# An antibody Fv against an octopus RGS protein

The binder covers a surface formed by the two ends of the target chain: the N-terminal residues with the helical stretch that follows them, and the helical C-terminal region. The target is Regulator of G-protein signaling 1-like from Octopus, and the binder is an antibody Fv.

Target sequence: MANPKSWGQSFEFLIRSEDGVKLFKQYLKSQFCDENLDFWLAVENFRDNVDDDELAKQAGIIVKTYVSKKATRAVNLKAPNRERTVKAVEANAHRNVFDDAQKEIYDFMQRDPYVRFLKSEQYANACA

Starting design: VH: EVQLVQSGPELKKPGASVKVSCKASGYDFTNDFINWVRQAPGQGLEWMGWIYVAISKPTYADDFKGRFVFSLDTSVSTAYLQISSLKAEDTAVYYCERVIPGVNWGQGTLVTVSS VL: DIQVTQSPSSLSASVGDRVTITCITSTDIGNELNWYQQKPGKVPKLLISGADYLEPGVPSRFSGSGSGTDFTLTISSLQPEDVATYYCLQLYSVPETFGQGTKVEIK

In silico complex, binder last:
């Protein structure tokens, strides 16, 4: 049985829990802002599961979807890191190319929507 | 400074009741959990459950469903553990612990149940 | 319920020795394991959260490692003030489960 209390102790516990991520995503969808979580998860998958010969293609998809100024689901990434990330992908889409962007988005989520999630009815109902 | 201050030691007879208090200060009591942990003499730590302060909702480990009741008085930032129908095997130190954002323990309350 | 098997149950070591305590969980709990220290006659104290995060004020000779099912607490150079019983806690699922404890003594 899931332990939602632990998700309140650490954002790491929330985001590393399958059940925690599912609930957090439901909350973010209700707030119309789940793109940051989806980006974070996409980078996890890119780092851990994408074959070397697919990195350039998959990195391009991530940039088009989440990172570029014209992205369809642009994330809350500051301009300097966005620009560095786009240029790094253009130069060489290595396995760690999104790590700095991912950390910034992690920190954003921990600071802002995570705090609001812990005060939400969704979280309270899960702890009931 | 965050503090959890528990009520003093209790000596009780079997069949009696006890209410242990855990007064919190130095943080936002209303947006947190209070864990309760038991330690019988010479034994390890045993998770009893928690109360989610925001909605006054207790969760109990199976062995603590029934005679053990968690409650709150938010007007004085205090959590309570009440044990009814005390048995000799309830003799233990009872700790309260808060968990968000940092972990702090109360000093413990020894409850002794003896004929 | 997730079982947590902590080993050894007790150990005796000399000052300066490296001490290793392990916790094995019956199922994958990711990194949701905390380590607590309880000195004789004192309340438990959180040393390490999330398997490897050293809590503020805890001496750097303490470290934690592991994920999934196998977790380790290490004291790199045992000191006299480290005499205590050490507990791990899985907090991945309800009920939360403490290990049985490891009593550490000085020879």
């Amino acid at each position: 049985m899931a332990n939602p209390k632990s998700w309140g102790q650490s954002f790491e516990f929330l985001i590393r829990s399958e059940d925690g991520v599912k609930l957090f995503k439901q909350y973010l969808k209700s707030q119309f802002c789940d793109e940051n979580l989806d980006f974070w998860l996409a980078v996890e998958n890119f780092r851990d599961n994408v074959d070397d010969d697919e990195l350039a293609k998959q990195a391009g998809i991530i940039v088009k979807t989440y990172v570029s100024k014209k992205a369809t689901r642009a994330v809350n990434l500051k301009a300097p890191n966005r620009e560095r990330t786009v240029k790094a992908v253009e130069a060489n889409a290595h396995r760690n190319v999104f790590d700095d962007a991912q950390k910034e988005i992690y920190d954003f989520m921990q600071r802002d929507p995570y705090v609001r999630f812990l005060k939400s009815e969704q979280y309270a109902n899960a702890c009931a | 400074e965050v503090q959890l201050v528990q009520s003093g030691p209790e000596l009780k007879k079997p069949g009696a009741s006890v209410k242990v208090s855990c007064k919190a200060s130095g943080y936002d009591f209303t947006n947190d959990f209070i864990n309760w942990v038991r330690q019988a003499p010479g034994q390890g730590l045993e998770w009893m459950g928690w109360i989610y302060v925001a909605i006054s909702k207790p969760t109990y480990a199976d062995d603590f469903k029934g005679r053990f009741v968690f409650s709150l008085d938010t007007s004085v930032s205090t959590a309570y553990l009440q044990i009814s129908s005390l048995k000799a095997e309830d003799t233990a130190v009872y700790y309260c612990e808060r968990v968000i954002p940092g972990v702090n323990w109360g000093q413990g309350t020894l409850v002794t149940v003896s004929s | 319920d997730i079982q947590v098997t902590q080993s050894p149950s007790s150990l005796s070591a000399s000052v300066g020795d490296r001490v290793t305590i392990t916790c094995i969980t019956s199922t994958d709990i990711g990194n949701e394991l905390n380590w607590y220290q309880q000195k004789p006659g004192k309340v438990p104290k959180l040393l390490i959260s999330g398997a490897d995060y050293l809590e503020p004020g805890v001496p750097s000779r303490f470290s934690g490692s592991g994920s999934g099912t196998d977790f380790t607490l290490t004291i790199s150079s045992l000191q006299p003030e480290d005499v205590a019983t050490y507990y791990c806690l899985q907090l991945y699922s309800v009920p939360e489960t403490f290990g049985q404890g490891t009593k550490v003594e000085i020879k």

All structures and mutational effects described here come from computation, and none has been measured experimentally. Binder residues carry H: for the heavy chain or L: for the light chain, and target residues have no prefix. Numbering runs sequentially along each chain and follows no antibody scheme. Each variant is made from the best design so far, called the reference, and compared with it.

## The heavy-chain loops at G8 and the C-terminus

H:I100T, in CDR-H3, ranks lower than the starting design. The isoleucine lies against G8, where the lack of a side chain exposes the helix backbone. The threonine variant has no reliably modelled binding mode, so it is only an inference that a smaller, more polar residue covers this spot less well.

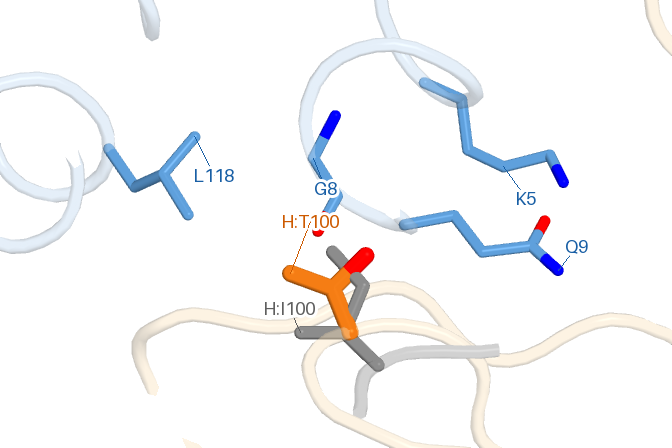
H:I100T near K5, G8, Q9 and L118, with the old side chain in gray, the new one in orange and target residues in blue. In every panel, a dashed line is a polar contact in that particular model; the text counts only contacts that most of the models share.

H:K57W, in CDR-H2, is predicted to be harmful. The lysine rests against A128, the target's terminal residue. With tryptophan the complex is no longer placed with confidence, perhaps because a rigid ring suits a chain end less well than a flexible, charged side chain does.

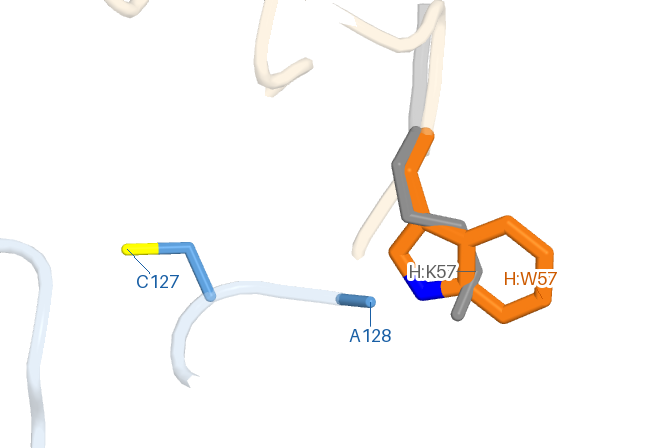
H:K57W beside target residues C127 and A128.

H:I55V, in the same loop, is predicted to be harmless, ranking about level with the reference. Both side chains touch A128, so the extra methyl group of isoleucine appears dispensable. The mutation brings no gain and is not kept.

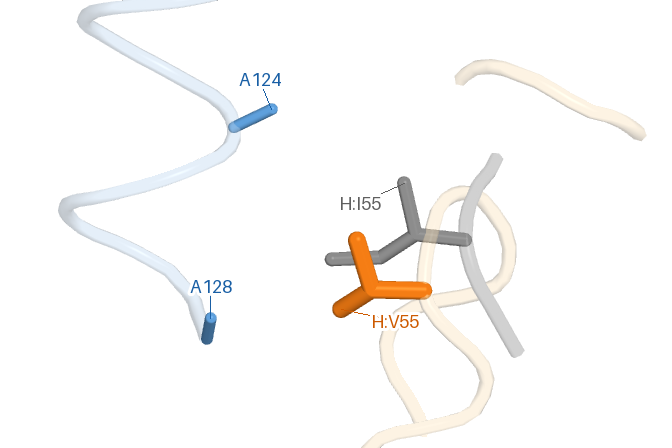
H:I55V beside target residues A124 and A128.

H:K57M is predicted to bind worse. Methionine keeps much of the length and flexibility with which lysine reaches A128, yet the binding mode becomes uncertain. Both replacements at this position remove a positive charge, which suggests that the amino group matters, possibly through attraction to the terminal carboxylate.

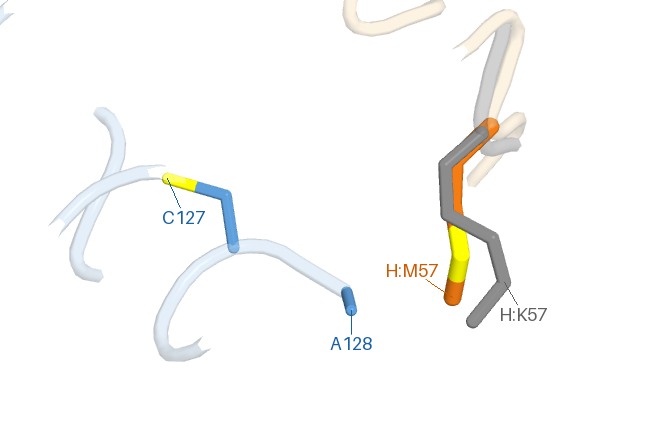
H:K57M with target residues C127 and A128.

## CDR-L3 at F13 and CDR-H2 on the C-terminal helix

L:L91R ranks lower. The leucine sits against S6 and F13 while making backbone hydrogen bonds with N3 and S6. The arginine variant gives no dependable model, and a long, charged side chain plausibly fits this close packing poorly.

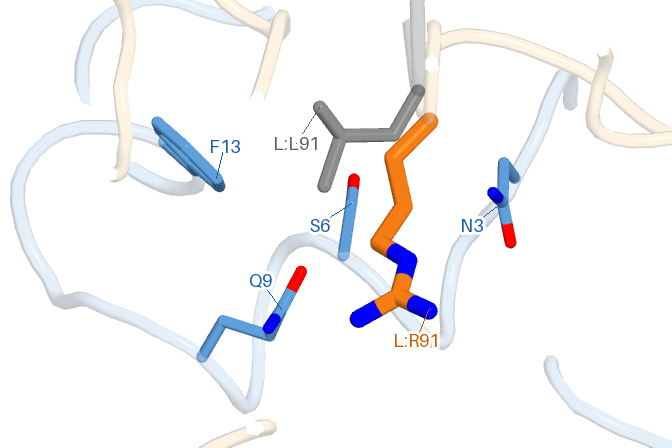
L:L91R among target residues N3, S6, Q9 and F13.

L:L91F is also predicted to be harmful. Phenylalanine keeps a nonpolar surface next to F13, but the Fv again cannot be positioned with confidence. Hydrophobicity alone seems insufficient, and leucine's size and shape probably count too.

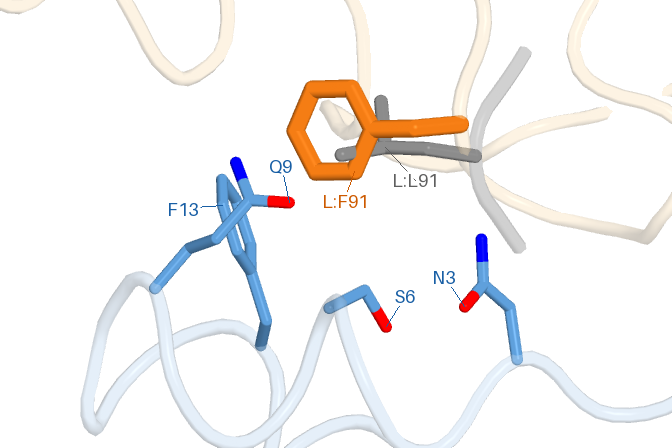
L:L91F among target residues N3, S6, Q9 and F13.

H:Y52V, in CDR-H2, is predicted to bind worse. The tyrosine spans Y123, A124 and C127 on the C-terminal helix, whereas the valine variant has no trustworthy placement. Lost ring contacts could be responsible, or the loop may accommodate a β-branched residue poorly.

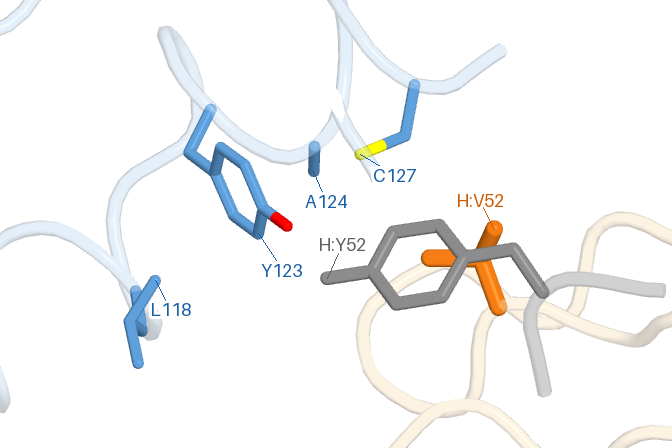
H:Y52V facing target residues L118, Y123, A124 and C127.

L:L91D ranks lower, so the starting design remains the reference. A short carboxylate side chain replaces the leucine that meets S6 and F13, and the modelled complex becomes unreliable. With basic, aromatic and acidic replacements all disfavored, this site appears to prefer a medium-sized aliphatic residue.

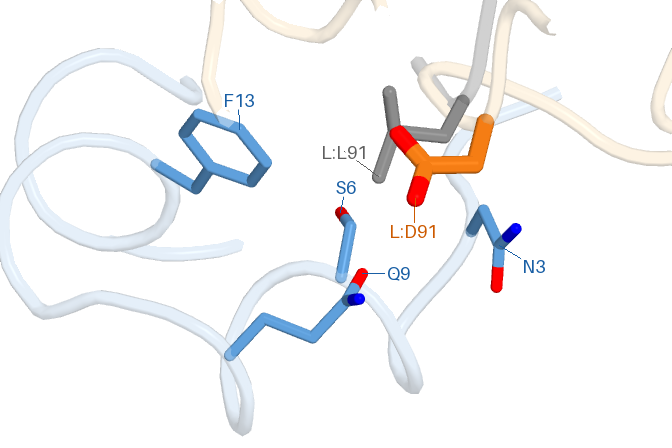
L:L91D among target residues N3, S6, Q9 and F13.

## The heavy chain around L118 and Y123

H:P101L, in CDR-H3, is predicted to bind far better and becomes the reference. The proline makes no consistent contact with the target. Leucine reaches the hydrophobic patch of Y114, V115 and L118, and its backbone hydrogen-bonds to the backbone of G8. Proline lacks an amide hydrogen, so the mutation probably supplies a backbone donor as well as a nonpolar anchor.

Nearby, H:N31 gains a hydrogen bond to the L118 backbone, H:I100 meets Y123, and H:V103 replaces H:V99 against Q9. These adjustments may share in the gain.

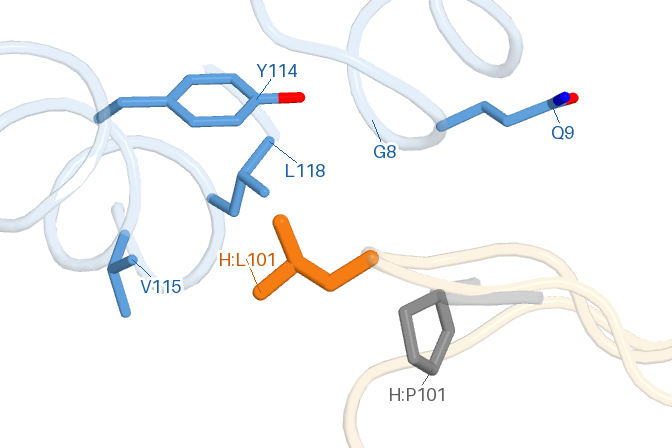
H:P101L with target residues G8, Q9, Y114, V115 and L118.

H:A54R, in CDR-H2, ranks about the same as this new reference and is not carried forward. Alanine has no steady partner, while arginine hydrogen-bonds to the backbones of K119 and S120 and touches A124. L:N34 also gains a hydrogen bond to Q9. The added contacts do not explain the neutral outcome, although the cost of desolvating and ordering an arginine may offset them.

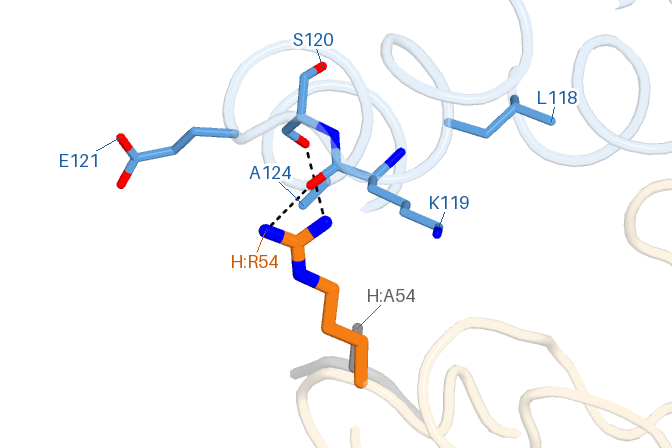
H:A54R near target residues L118, K119, S120, E121 and A124.

H:F33Y, in CDR-H1, ranks far lower. Phenylalanine nestles among K5, Y123 and C127, bridging the two ends of the target. Tyrosine keeps the K5 and C127 contacts but trades packing against Y123 for a hydrogen bond. The size of the penalty suggests a snug site where a hydroxyl is costly even when it finds a partner.

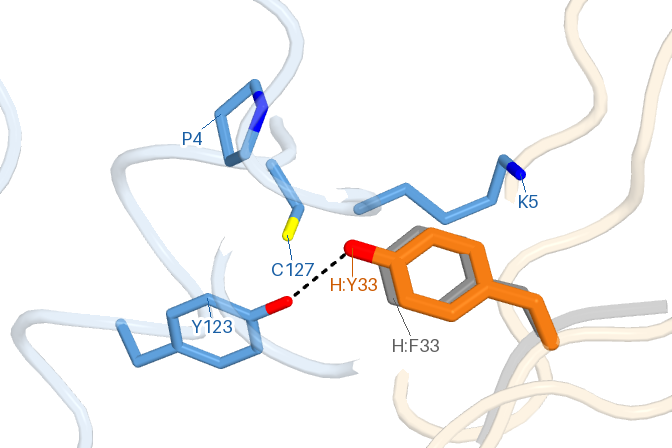
H:F33Y among target residues P4, K5, Y123 and C127.

## CDR-L1 along E12, F13 and R16

L:N31I is predicted to be helpful and joins H:P101L in the reference. Asparagine only grazes E12, F13 and R16, whereas isoleucine packs against them. The F13 ring and the aliphatic stems of its charged neighbors likely offer a surface that suits a nonpolar residue. The hydrogen bond from L:N34 to Q9 appears here too, but it also accompanies the neutral H:A54R and so is an unlikely explanation.

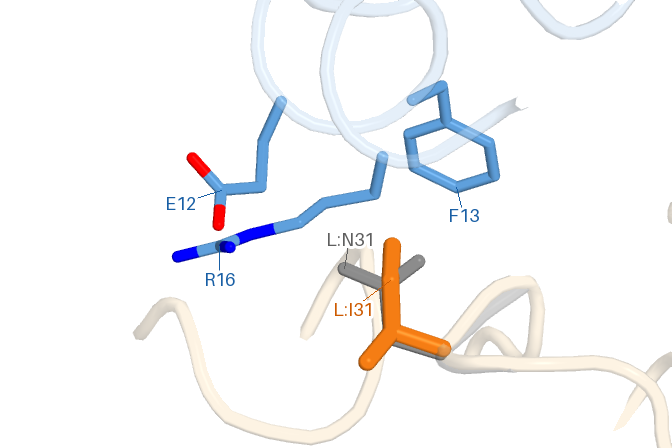
L:N31I beside target residues E12, F13 and R16.

## The heavy-chain aromatics at C127

H:F33L is predicted to bind worse. Leucine retains K5 but loses Y123 and C127. Around it, H:N35 meets K5, H:V99 returns to Q9 and H:W50 hydrogen-bonds to the C127 backbone. Meanwhile, the reference's hydrogen bonds from H:N31 to L118, H:K57 to A128 and L:N34 to Q9 disappear. Taken with H:F33Y, this suggests that the site needs the reach of an aromatic ring without a polar tip.

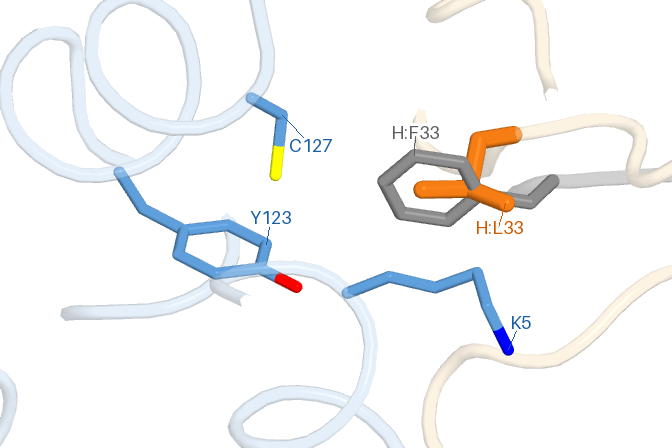
H:F33L among target residues K5, Y123 and C127.

H:Y52G is predicted to be harmless, though no better, and the tyrosine stays. Glycine gives up the contacts with A124 and C127. The H:K57 hydrogen bond to A128 and the H:I100 contact with Y123 also go, so the contacts alone do not account for the unchanged rank.

The contrast with H:Y52V has two possible readings. Valine's branching may be more troublesome than loss of the ring, or the mutations adopted since then may make the ring dispensable. Because the backgrounds differ, these variants cannot separate the two.

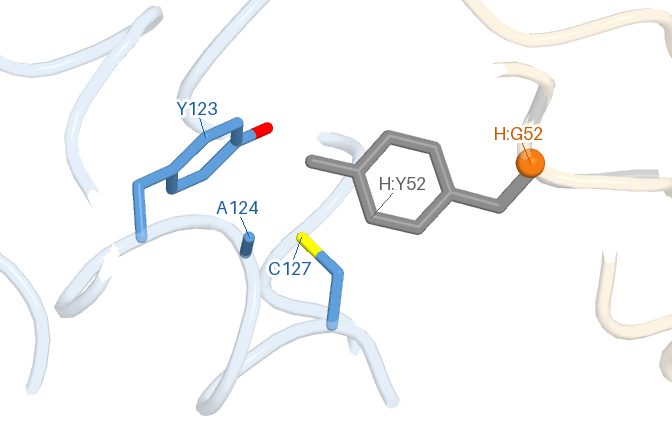
H:Y52G facing target residues Y123, A124 and C127.

## The light-chain glutamates on the N-terminal region

L:E32F, in CDR-L1, ranks higher and is carried forward. Glutamate hydrogen-bonds to S6 and touches F13, while phenylalanine spreads across S6, F13, R16 and S17. The broader packing, beside an aromatic ring and an arginine, appears to outweigh the loss of both the S6 hydrogen bond and the one from L:N34 to Q9.

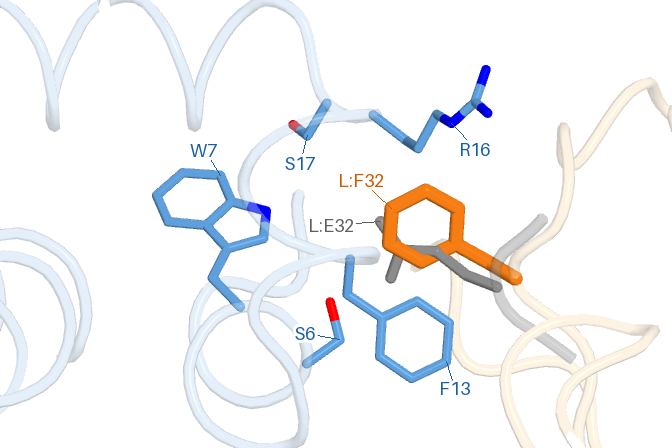
L:E32F with target residues S6, W7, F13, R16 and S17.

L:E96L, in CDR-L3, is predicted to bind far worse and is discarded. This glutamate forms a salt bridge with K5 and a hydrogen bond with N3. Leucine's side chain can make neither, and no convincing complex emerges. Since H:F33, H:W50 and H:V99 flank K5, the mutation probably leaves a partly enclosed positive charge without its partner.

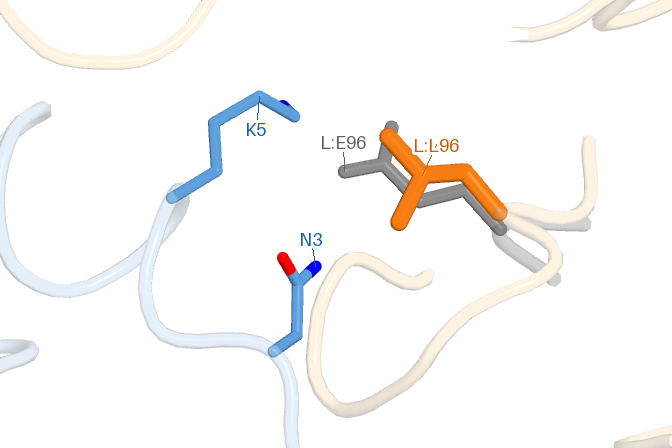
L:E96L laid onto the pose of the earlier design, with target residues N3 and K5.

## The interface as a whole

The best design carries H:P101L, L:N31I and L:E32F. It ranks far higher than the starting design, and its interface is predicted with confidence.

Final design: VH: EVQLVQSGPELKKPGASVKVSCKASGYDFTNDFINWVRQAPGQGLEWMGWIYVAISKPTYADDFKGRFVFSLDTSVSTAYLQISSLKAEDTAVYYCERVILGVNWGQGTLVTVSS VL: DIQVTQSPSSLSASVGDRVTITCITSTDIGIFLNWYQQKPGKVPKLLISGADYLEPGVPSRFSGSGSGTDFTLTISSLQPEDVATYYCLQLYSVPETFGQGTKVEIK

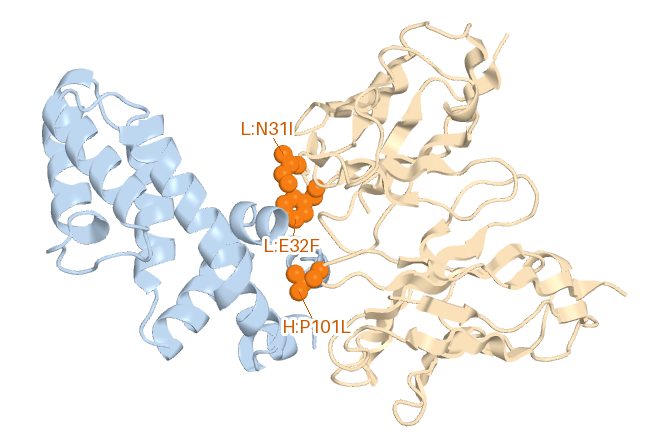
The whole final complex, with the target in pale blue, the binder in pale orange and the side chains that differ from the start as orange spheres.

The predictions favor a binder that covers two nonpolar patches while satisfying the charge of K5. At Y114 and L118, they favor leucine at H:101, with a backbone free to hydrogen-bond to G8 and an isoleucine beside it at H:100. Around F13 and R16, they favor an aliphatic residue at L:31, an aromatic ring at L:32 and leucine at L:91. K5 is best served by glutamate at L:96 and phenylalanine at H:33, while H:W50 and L:V94, both untested, also contact the N-terminal residues.

The C-terminal edge looks more tolerant at H:54, H:55 and, in the improved background, H:52, although lysine is preferred to the uncharged residues tried at H:57. The changes to avoid, by these predictions, are removing the acidic partner of K5, adding a hydroxyl to H:F33 or taking away its ring, putting charge or extra bulk at L:91, and using threonine at H:100 or proline at H:101.